# Designing a binder for a mostly greasy face with polar edges

The target is a helix-turn-helix transcriptional regulator from Streptomyces, a member of a broad class of proteins that typically bind DNA. The site poses a mixed chemical problem. Alanines, I59, I66 and L69 offer greasy surface, Y60 adds an aromatic ring, and D50, R51, T52 and S20 bring charge and polarity. A binder must cover the first kind of surface without leaving the second kind unsatisfied.

Target sequence: MIRLTQRQRQVLLLAAAGNSNARIASVLGNSAGSVAETLTAAYRRLGASDRTHAVTLAIYHGVISIGDLARIAQPADAQDQETVA

The binder is a small protein of five helices. Each design below carried a few swaps and was compared with the baseline, meaning the best design so far. Every structure, contact and outcome here was computed, and none was measured in a laboratory.

Starting design, the first baseline: MSARERARERLRRAAESPEPLLEVFRRLWREDPEAGFEAGYDIAREADREIADDGPPSPDSPAGRIIFAFRIALAEALEDERFREVLEEFLRR

Folding the sequences together gives this model.
Amino acid sequence: MIRLTQRQRQVLLLAAAGNSNARIASVLGNSAGSVAETLTAAYRRLGASDRTHAVTLAIYHGVISIGDLARIAQPADAQDQETVA
Amino acid sequence: MSARERARERLRRAAESPEPLLEVFRRLWREDPEAGFEAGYDIAREADREIADDGPPSPDSPAGRIIFAFRIALAEALEDERFREVLEEFLRR
């Protein structure tokens, strides 16, 4: 059974949303180097060769849930623009 | 032009418009799940490489929107056994 640390999962989820390592580092208060190391470790645990492969495997194995992705897919600003008056 | 190539072109065009990309993925996967998945995966991988290394803030770019929509559509499609089989076959490689 594939298991990621809580930090690995958190970083991978932000990567799944299309964030660069620099953006992830900014969000989490970490360095970009630390983010890269965390992702590399996550890739190894998943058996992944790149970010897309890793995220796809994570979704397939249930490491990242549809609920997790749905929360990221609905940034508050995007939802707020639907309201007119 | 192949089904995969047509799907890729459709996705790229949709990403440059305000069209809901998730709806585009849903339609493509319903019409031809293998071609639709492979096209989305290829584009997402190209975009991931661009974003991961030194890319701009990604959620609002065409590449970022495609990646995110693909991930959501993929997670949603796994509830359907047909799409699960397509994904499993692809990941076995």

1. The first design carried W29F in helix 2, A35V in helix 3 and P57A in the loop between helices 3 and 4. Together they were predicted to be advantageous, and this design became the baseline. The contacts explain little of this. Positions 29 and 35 had no lasting contact with the target before or after, and A57 merely grazed the target's R23. Losing proline's rigid ring may have let the loop settle better, but the three swaps can't be separated.

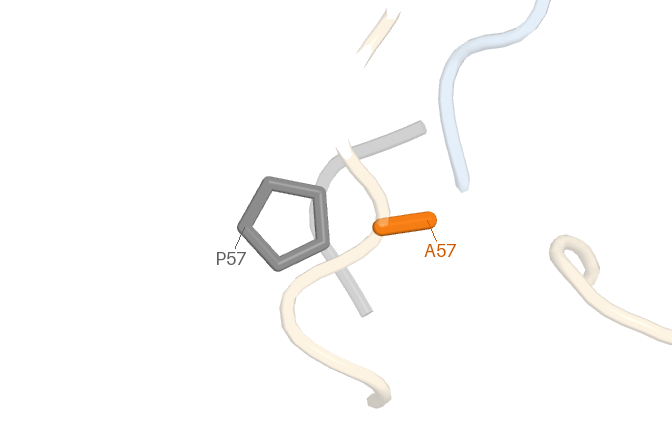
P57A, with the old side chain in gray and the new one in orange; no target residue (blue) is close enough to be drawn. These views use one predicted model apiece and draw its polar contacts as dashes; some don't hold up in repeat predictions, and the text doesn't count them.

2. Next came I51L in helix 3, F68W in helix 4 and R84W in helix 5. The predicted effect was negative, so the baseline stayed. L51 still touched the target's G18, and W84 still lay against Y60. At position 68, phenylalanine had rested on L69 and A73, while tryptophan sat against A17 and Q74 instead. The binder's L78 also lost its contact with Y60. Tryptophan's extra bulk may suit the spot at 68 poorly, though the swaps came as a set.

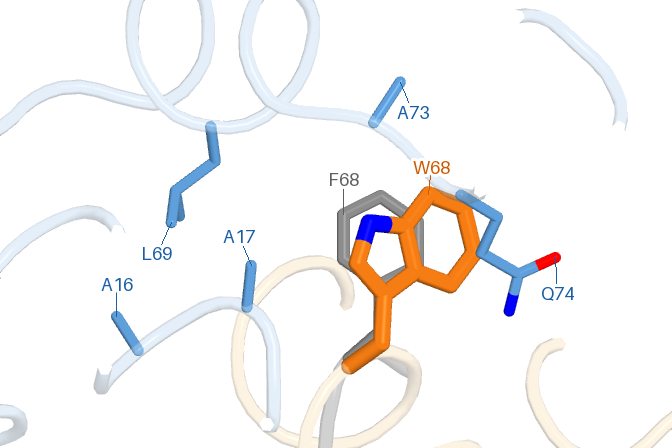
F68W beside target residues A16, A17, L69, A73 and Q74.

3. This design combined Y41H and A44N, both in helix 3, with D54N in the following loop. It was predicted to be badly damaging, and the baseline was kept. Y41 had covered the target's T52 and T56, and its side chain had hydrogen-bonded to the backbone of H53; H41 kept only T52. N44 gained a firmer contact with T52, and position 54 touched nothing either way. The whole pose shifted, costing the binder's I72, L74 and E76 their contacts with L69, I59 and I66. One plausible reason is that histidine, smaller than tyrosine, covers less of this surface.

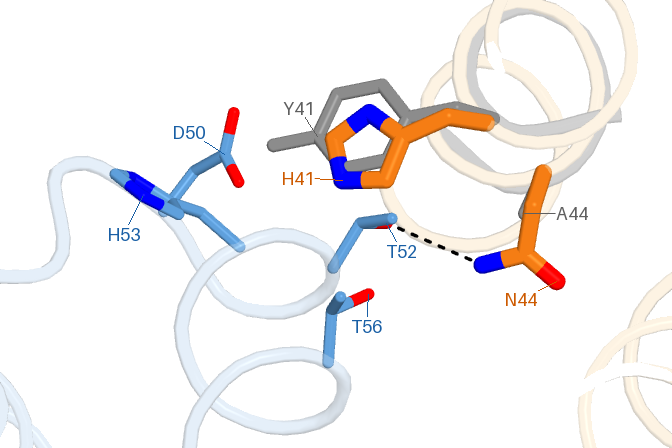
Y41H and A44N near target residues D50, T52, H53 and T56.

4. Here the swaps were P59A and D60P in the loop, and L78G in helix 4. The set was predicted to be tolerated, with no clear gain, so the baseline remained. Glycine gave up L78's contacts with I59 and Y60, and E88 lost its hydrogen bond to Y60. The loop swaps only altered glancing touches. In exchange, P56 made a backbone hydrogen bond to S20, A57 reached A22 and F68 reached A17. These gains may have offset the losses.

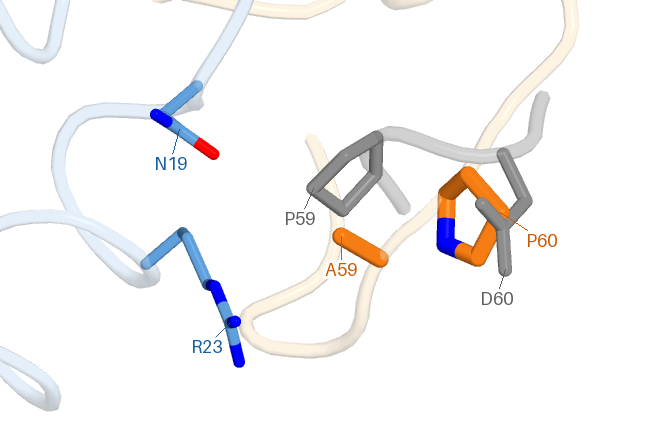
P59A and D60P near target residues N19 and R23, with the old binder laid onto the new pose.

5. F37Y in helix 3 was joined by A75L and L78M in helix 4. The trio was predicted to be harmful, and the baseline held. Y37 grazed T56 as phenylalanine had, and M78 kept I59 and Y60. L75 spread from I66 alone to I59, S65, I66 and L69. Yet Y41 lost T56, E76 lost I66 and R84 lost Y60. The larger leucine may have crowded its surroundings, so more greasy contact at one position did not mean a better design.

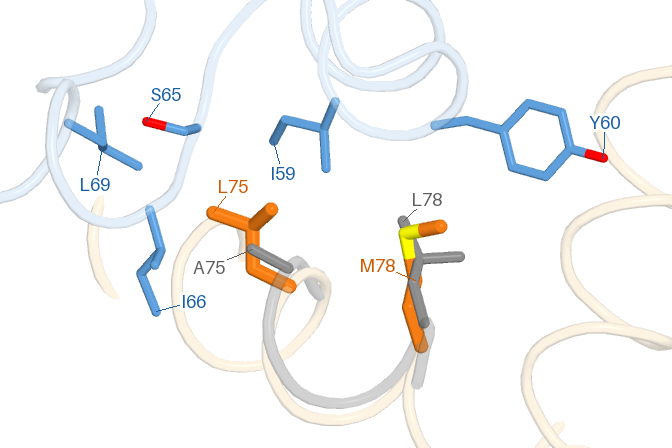
A75L and L78M against target residues I59, Y60, S65, I66 and L69.

6. The next swaps were S58G in the loop, with I67N and R71N in helix 4. Their predicted effect was positive, and all three were carried into a new baseline. N71 kept the side-chain hydrogen bond to the backbone of A16 that R71 had made, but gave up A16 and V55 as packing partners, keeping I59. N67 swapped a firm contact with G18 for light touches on A16, G18 and R51, while G58 now grazed G18, N19 and R23. Elsewhere, D48 traded a hydrogen bond to T52 for a salt bridge with R51, and A57 gained a backbone-to-backbone hydrogen bond with S20. Asparagine may suit position 71 because it is polar yet less bulky than arginine, though it did not act alone.

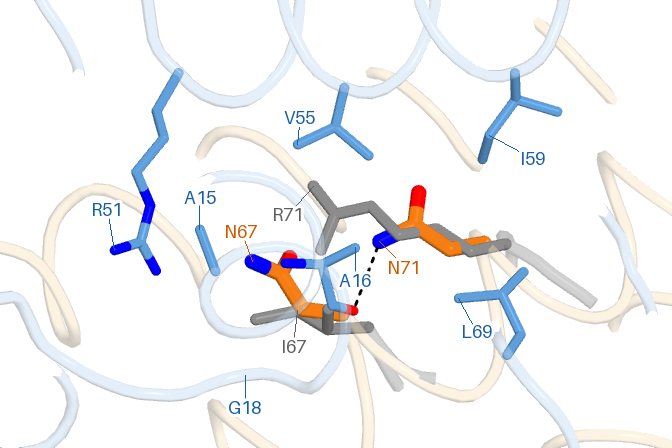
R71N and I67N near target residues A15, A16, G18, R51, V55, I59 and L69.

7. P20A, I43L and E88D were tried next, the last in helix 5. The predicted effect was neutral, and the baseline stayed. Positions 20 and 43 had no lasting target contact. D88 kept both the hydrogen bond and the packing against Y60, plausibly because aspartate preserves glutamate's charge. One of A57's backbone hydrogen bonds to S20 disappeared.

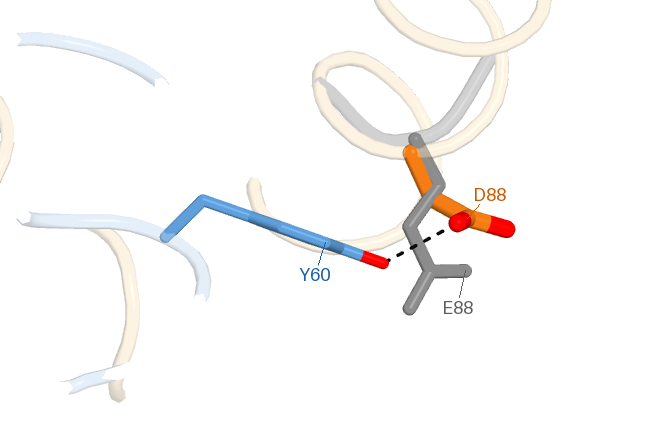
E88D beside the target's Y60.

8. This design carried A57P and G58S in the loop and N71R in helix 4. It was predicted to be harmful and was not carried forward. P57 lay against S20 but lost both of A57's backbone hydrogen bonds to it, and S58 lost its neighbor's light touches on the target. R71 spread over A16, V55, I59 and L69 but lost the hydrogen bond to A16's backbone. D48 exchanged its salt bridge with R51 for hydrogen bonds to T52. Proline's limited ability to hydrogen-bond through its backbone may have contributed.

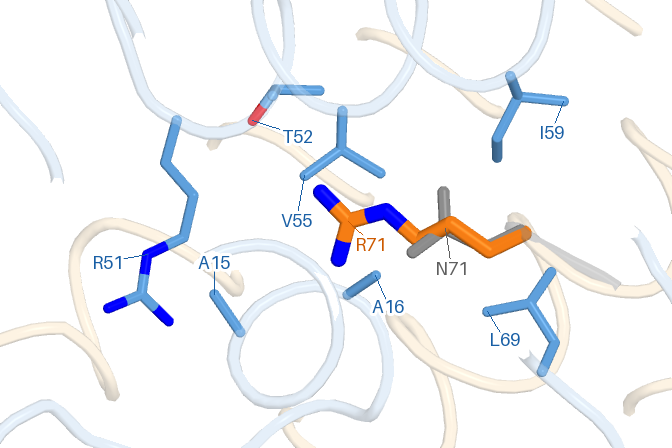
N71R near target residues A15, A16, R51, T52, V55, I59 and L69.

9. D48A in helix 3, D60G in the loop and A75R in helix 4 came together. The predicted effect was negative, leaving the baseline in place. A48 still touched R51 but could not form the salt bridge. R75 lay against I59 and I66, where alanine had met I66 alone. Y41 moved from T56 to H53, and F68 lost A17. A likely contributor is the placing of arginine's charge against two greasy isoleucines.

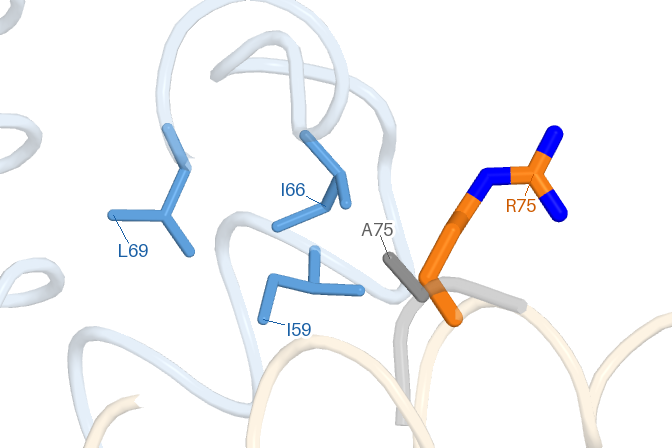
A75R against target residues I59, I66 and L69.

10. D48Y, P56Y and G64D were the swaps here, in helix 3, the loop and helix 4. They were predicted to be damaging, so the baseline was retained. Y48 still touched R51 without a salt bridge, Y56 lost a slight touch on R23, and D64 grazed G18 but no longer A17. Y41 lost T56, I51 lost G18, and A57 lost its backbone-to-backbone bond with S20. Replacing a negative charge opposite R51 with a neutral ring may have been part of the cost.

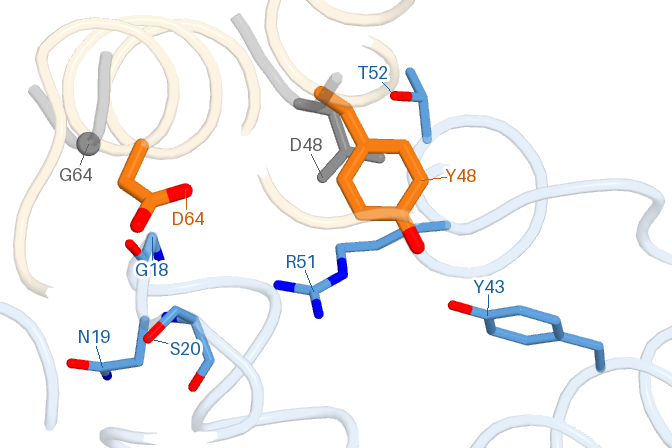
D48Y and G64D near target residues G18, N19, S20, Y43, R51 and T52.

11. The swaps were Y41T in helix 3, G64H in helix 4 and R84L in helix 5. The trio was predicted to be harmful, and the baseline held. T41 only brushed T52, having lost T56. H64 gained packing and a side-chain hydrogen bond to the backbone of G18, but both of A57's bonds to S20 vanished. L84 still lay against Y60 without arginine's hydrogen bond to its backbone. Threonine's small size may explain the coverage lost at 41.

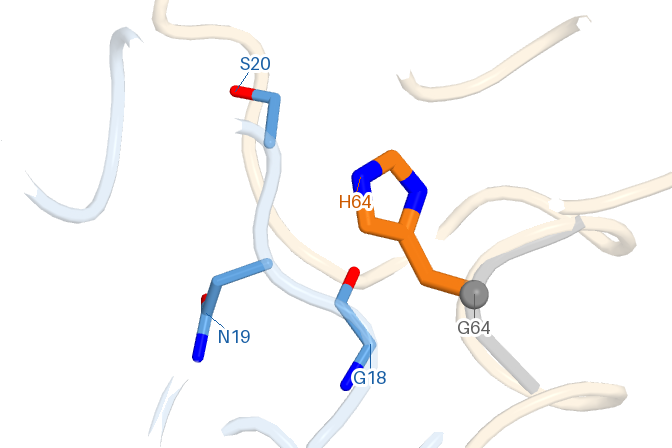
G64H beside target residues G18, N19 and S20.

12. P59Y in the loop was paired with R84E and L91K in helix 5. These were predicted to be harmless, but no improvement, so the baseline stayed. E84 only grazed Y60 and lost the hydrogen bond to its backbone, and E88 lost its own bond to Y60. K91 still covered L57 and Y60, perhaps because lysine's long chain is largely greasy below its charge. Y41 and F90 both picked up H53.

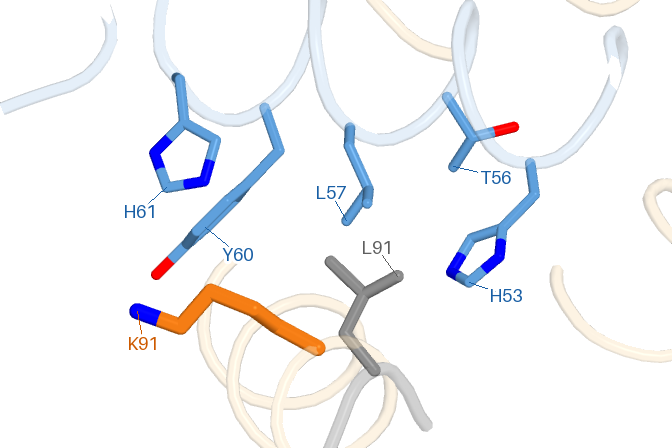
L91K near target residues H53, T56, L57, Y60 and H61.

13. R4K in helix 1, D48A in helix 3 and I72V in helix 4 followed. The predicted effect was close to nil, and the baseline was unchanged. Position 4 did not touch the target. A48 brushed R51 and T52 without the salt bridge, while V72 rested more firmly on L69. N67 gained a side-chain hydrogen bond to the backbone of A15, and P56 a backbone one to R23. Such gains may have compensated for the lost charge pair.

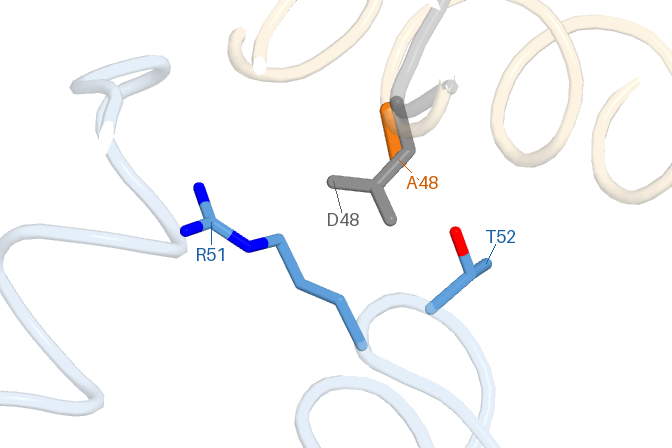
D48A beside target residues R51 and T52.

14. F68Y and L78W, in helix 4, were combined with L87W in helix 5. The result was predicted to be damaging, and the baseline remained. Y68 kept A17, L69 and A73, lost the target's I72, and gained a side-chain hydrogen bond to the backbone of L69. W78 kept I59 and Y60, and W87 widened its reach from Y60 to T56 and I59. R84, however, lost all its contact with Y60. The two bulky tryptophans may have crowded it out.

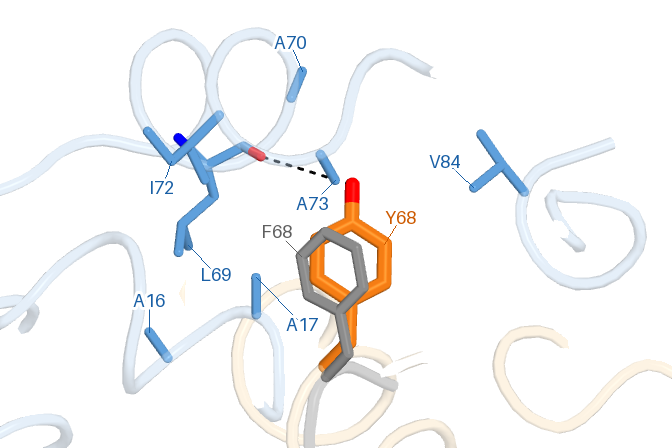
F68Y near target residues A16, A17, L69, A70, I72, A73 and V84.

15. F37M in helix 3 was tried with F68Y and I72F in helix 4. The set was predicted to be tolerated, and the baseline was kept. M37 grazed T56 just as phenylalanine had. Y68 again made its hydrogen bond to the backbone of L69, while F72 settled on I66 and A70. R84 lost its packing on Y60, but Y41 reached H53 and N71 reached L69. Tyrosine probably fits at 68 because it keeps phenylalanine's aromatic ring.

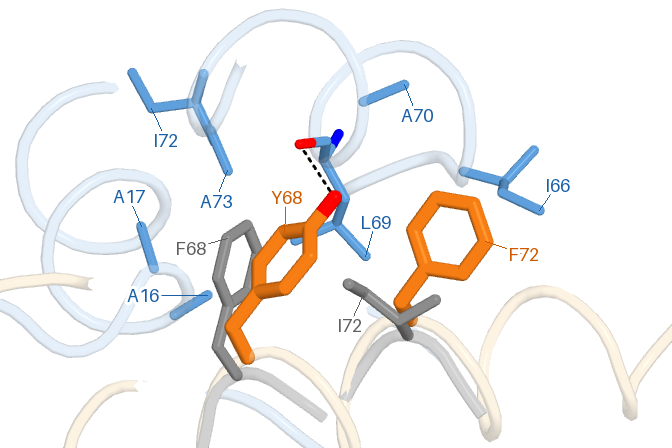
F68Y and I72F near target residues A16, A17, I66, L69, A70, I72 and A73.

16. The swaps were G58D in the loop, N71R in helix 4 and E88D in helix 5. Their predicted effect was negative, and the baseline stayed. D58 lost glycine's light touches. R71 made side-chain hydrogen bonds to the backbones of A15 and A16 and packed on A16, V55 and I59, yet D48 lost its salt bridge with R51 and A57 lost both bonds to S20. D88 held Y60 as before. Arginine's extra bulk and charge at 71 may have disturbed its surroundings, but G58D could share the blame.

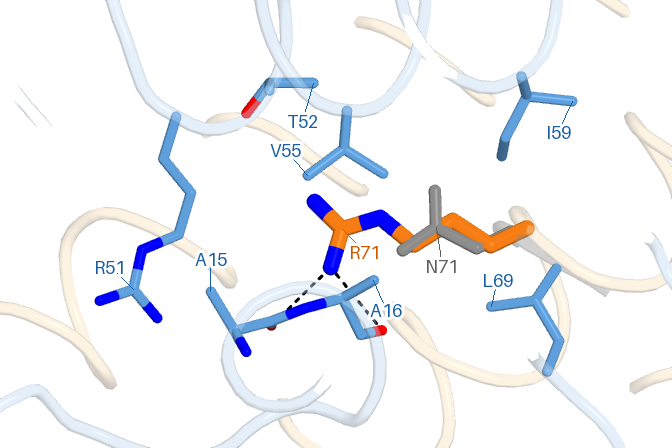
N71R near target residues A15, A16, R51, T52, V55, I59 and L69.

17. R45Q in helix 3, A57S in the loop and F68Y in helix 4 formed this design. It was predicted to be harmless, without beating the baseline. Q45 replaced arginine's salt bridge to D50 with a hydrogen bond and still covered T52. S57 kept both backbone hydrogen bonds to S20, as its small size might allow. Y68 once more gained the bond to L69's backbone while losing the target's I72.

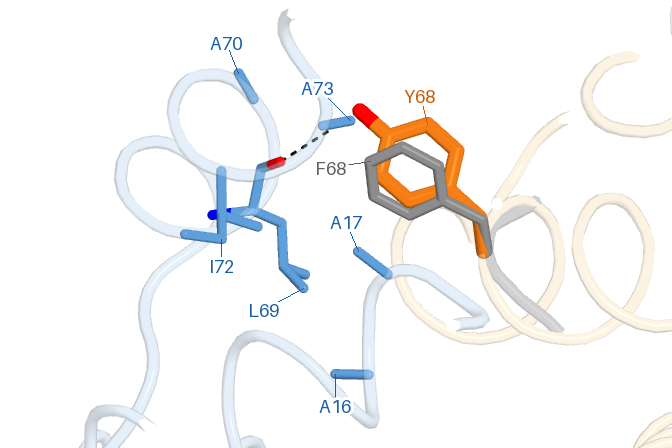
F68Y near target residues A16, A17, L69, A70, I72 and A73.

The best design overall was therefore the one from the sixth paragraph. It differs from the start by W29F, A35V, P57A, S58G, I67N and R71N, and its predicted improvement over the start is large.

Final design: MSARERARERLRRAAESPEPLLEVFRRLFREDPEVGFEAGYDIAREADREIADDGPAGPDSPAGRINFAFNIALAEALEDERFREVLEEFLRR

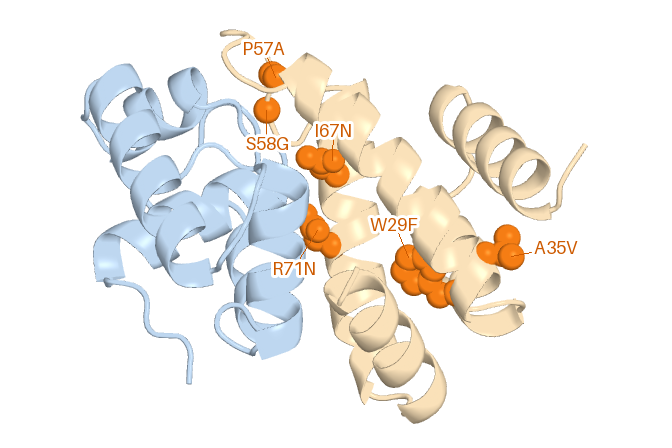
The whole final complex, with the target in pale blue, the binder in pale orange and the side chains that differ from the start as orange spheres.

What does this target want from a binder? The predictions favor a broad aromatic at 41, where tyrosine covers T52 and T56; both smaller replacements came in losing sets, one of them by a wide margin. Position 68 also favors a ring against A17, L69 and A73. Phenylalanine served well and tyrosine was tolerated in two sets of three, while tryptophan appeared only in a losing one.

At 71, asparagine is favored: polar enough to reach A16's backbone, yet compact. Arginine there came in two losing sets. At 57, a small residue whose backbone can bond to S20 looks best, with alanine or serine both acceptable. Small also seems right at 75, facing I66, since leucine and arginine both came in losing sets, and at 64, where aspartate and histidine did too.

Around Y60, L78, L87, E88 and L91 supply a mix of greasy and polar contact, and some of it appears replaceable: E88D, L91K and even L78G sat in tolerated sets. R84 is harder to read, because glutamate was tolerated while tryptophan and leucine came in losing sets. The charged partners D48, facing R51, and R45, facing D50, look useful but not essential, as D48A had mixed results and R45Q was tolerated.

The main things to avoid are added bulk at tight positions and the assumption that more contact is always better. Because swaps always came in groups, these remain leanings, not proofs.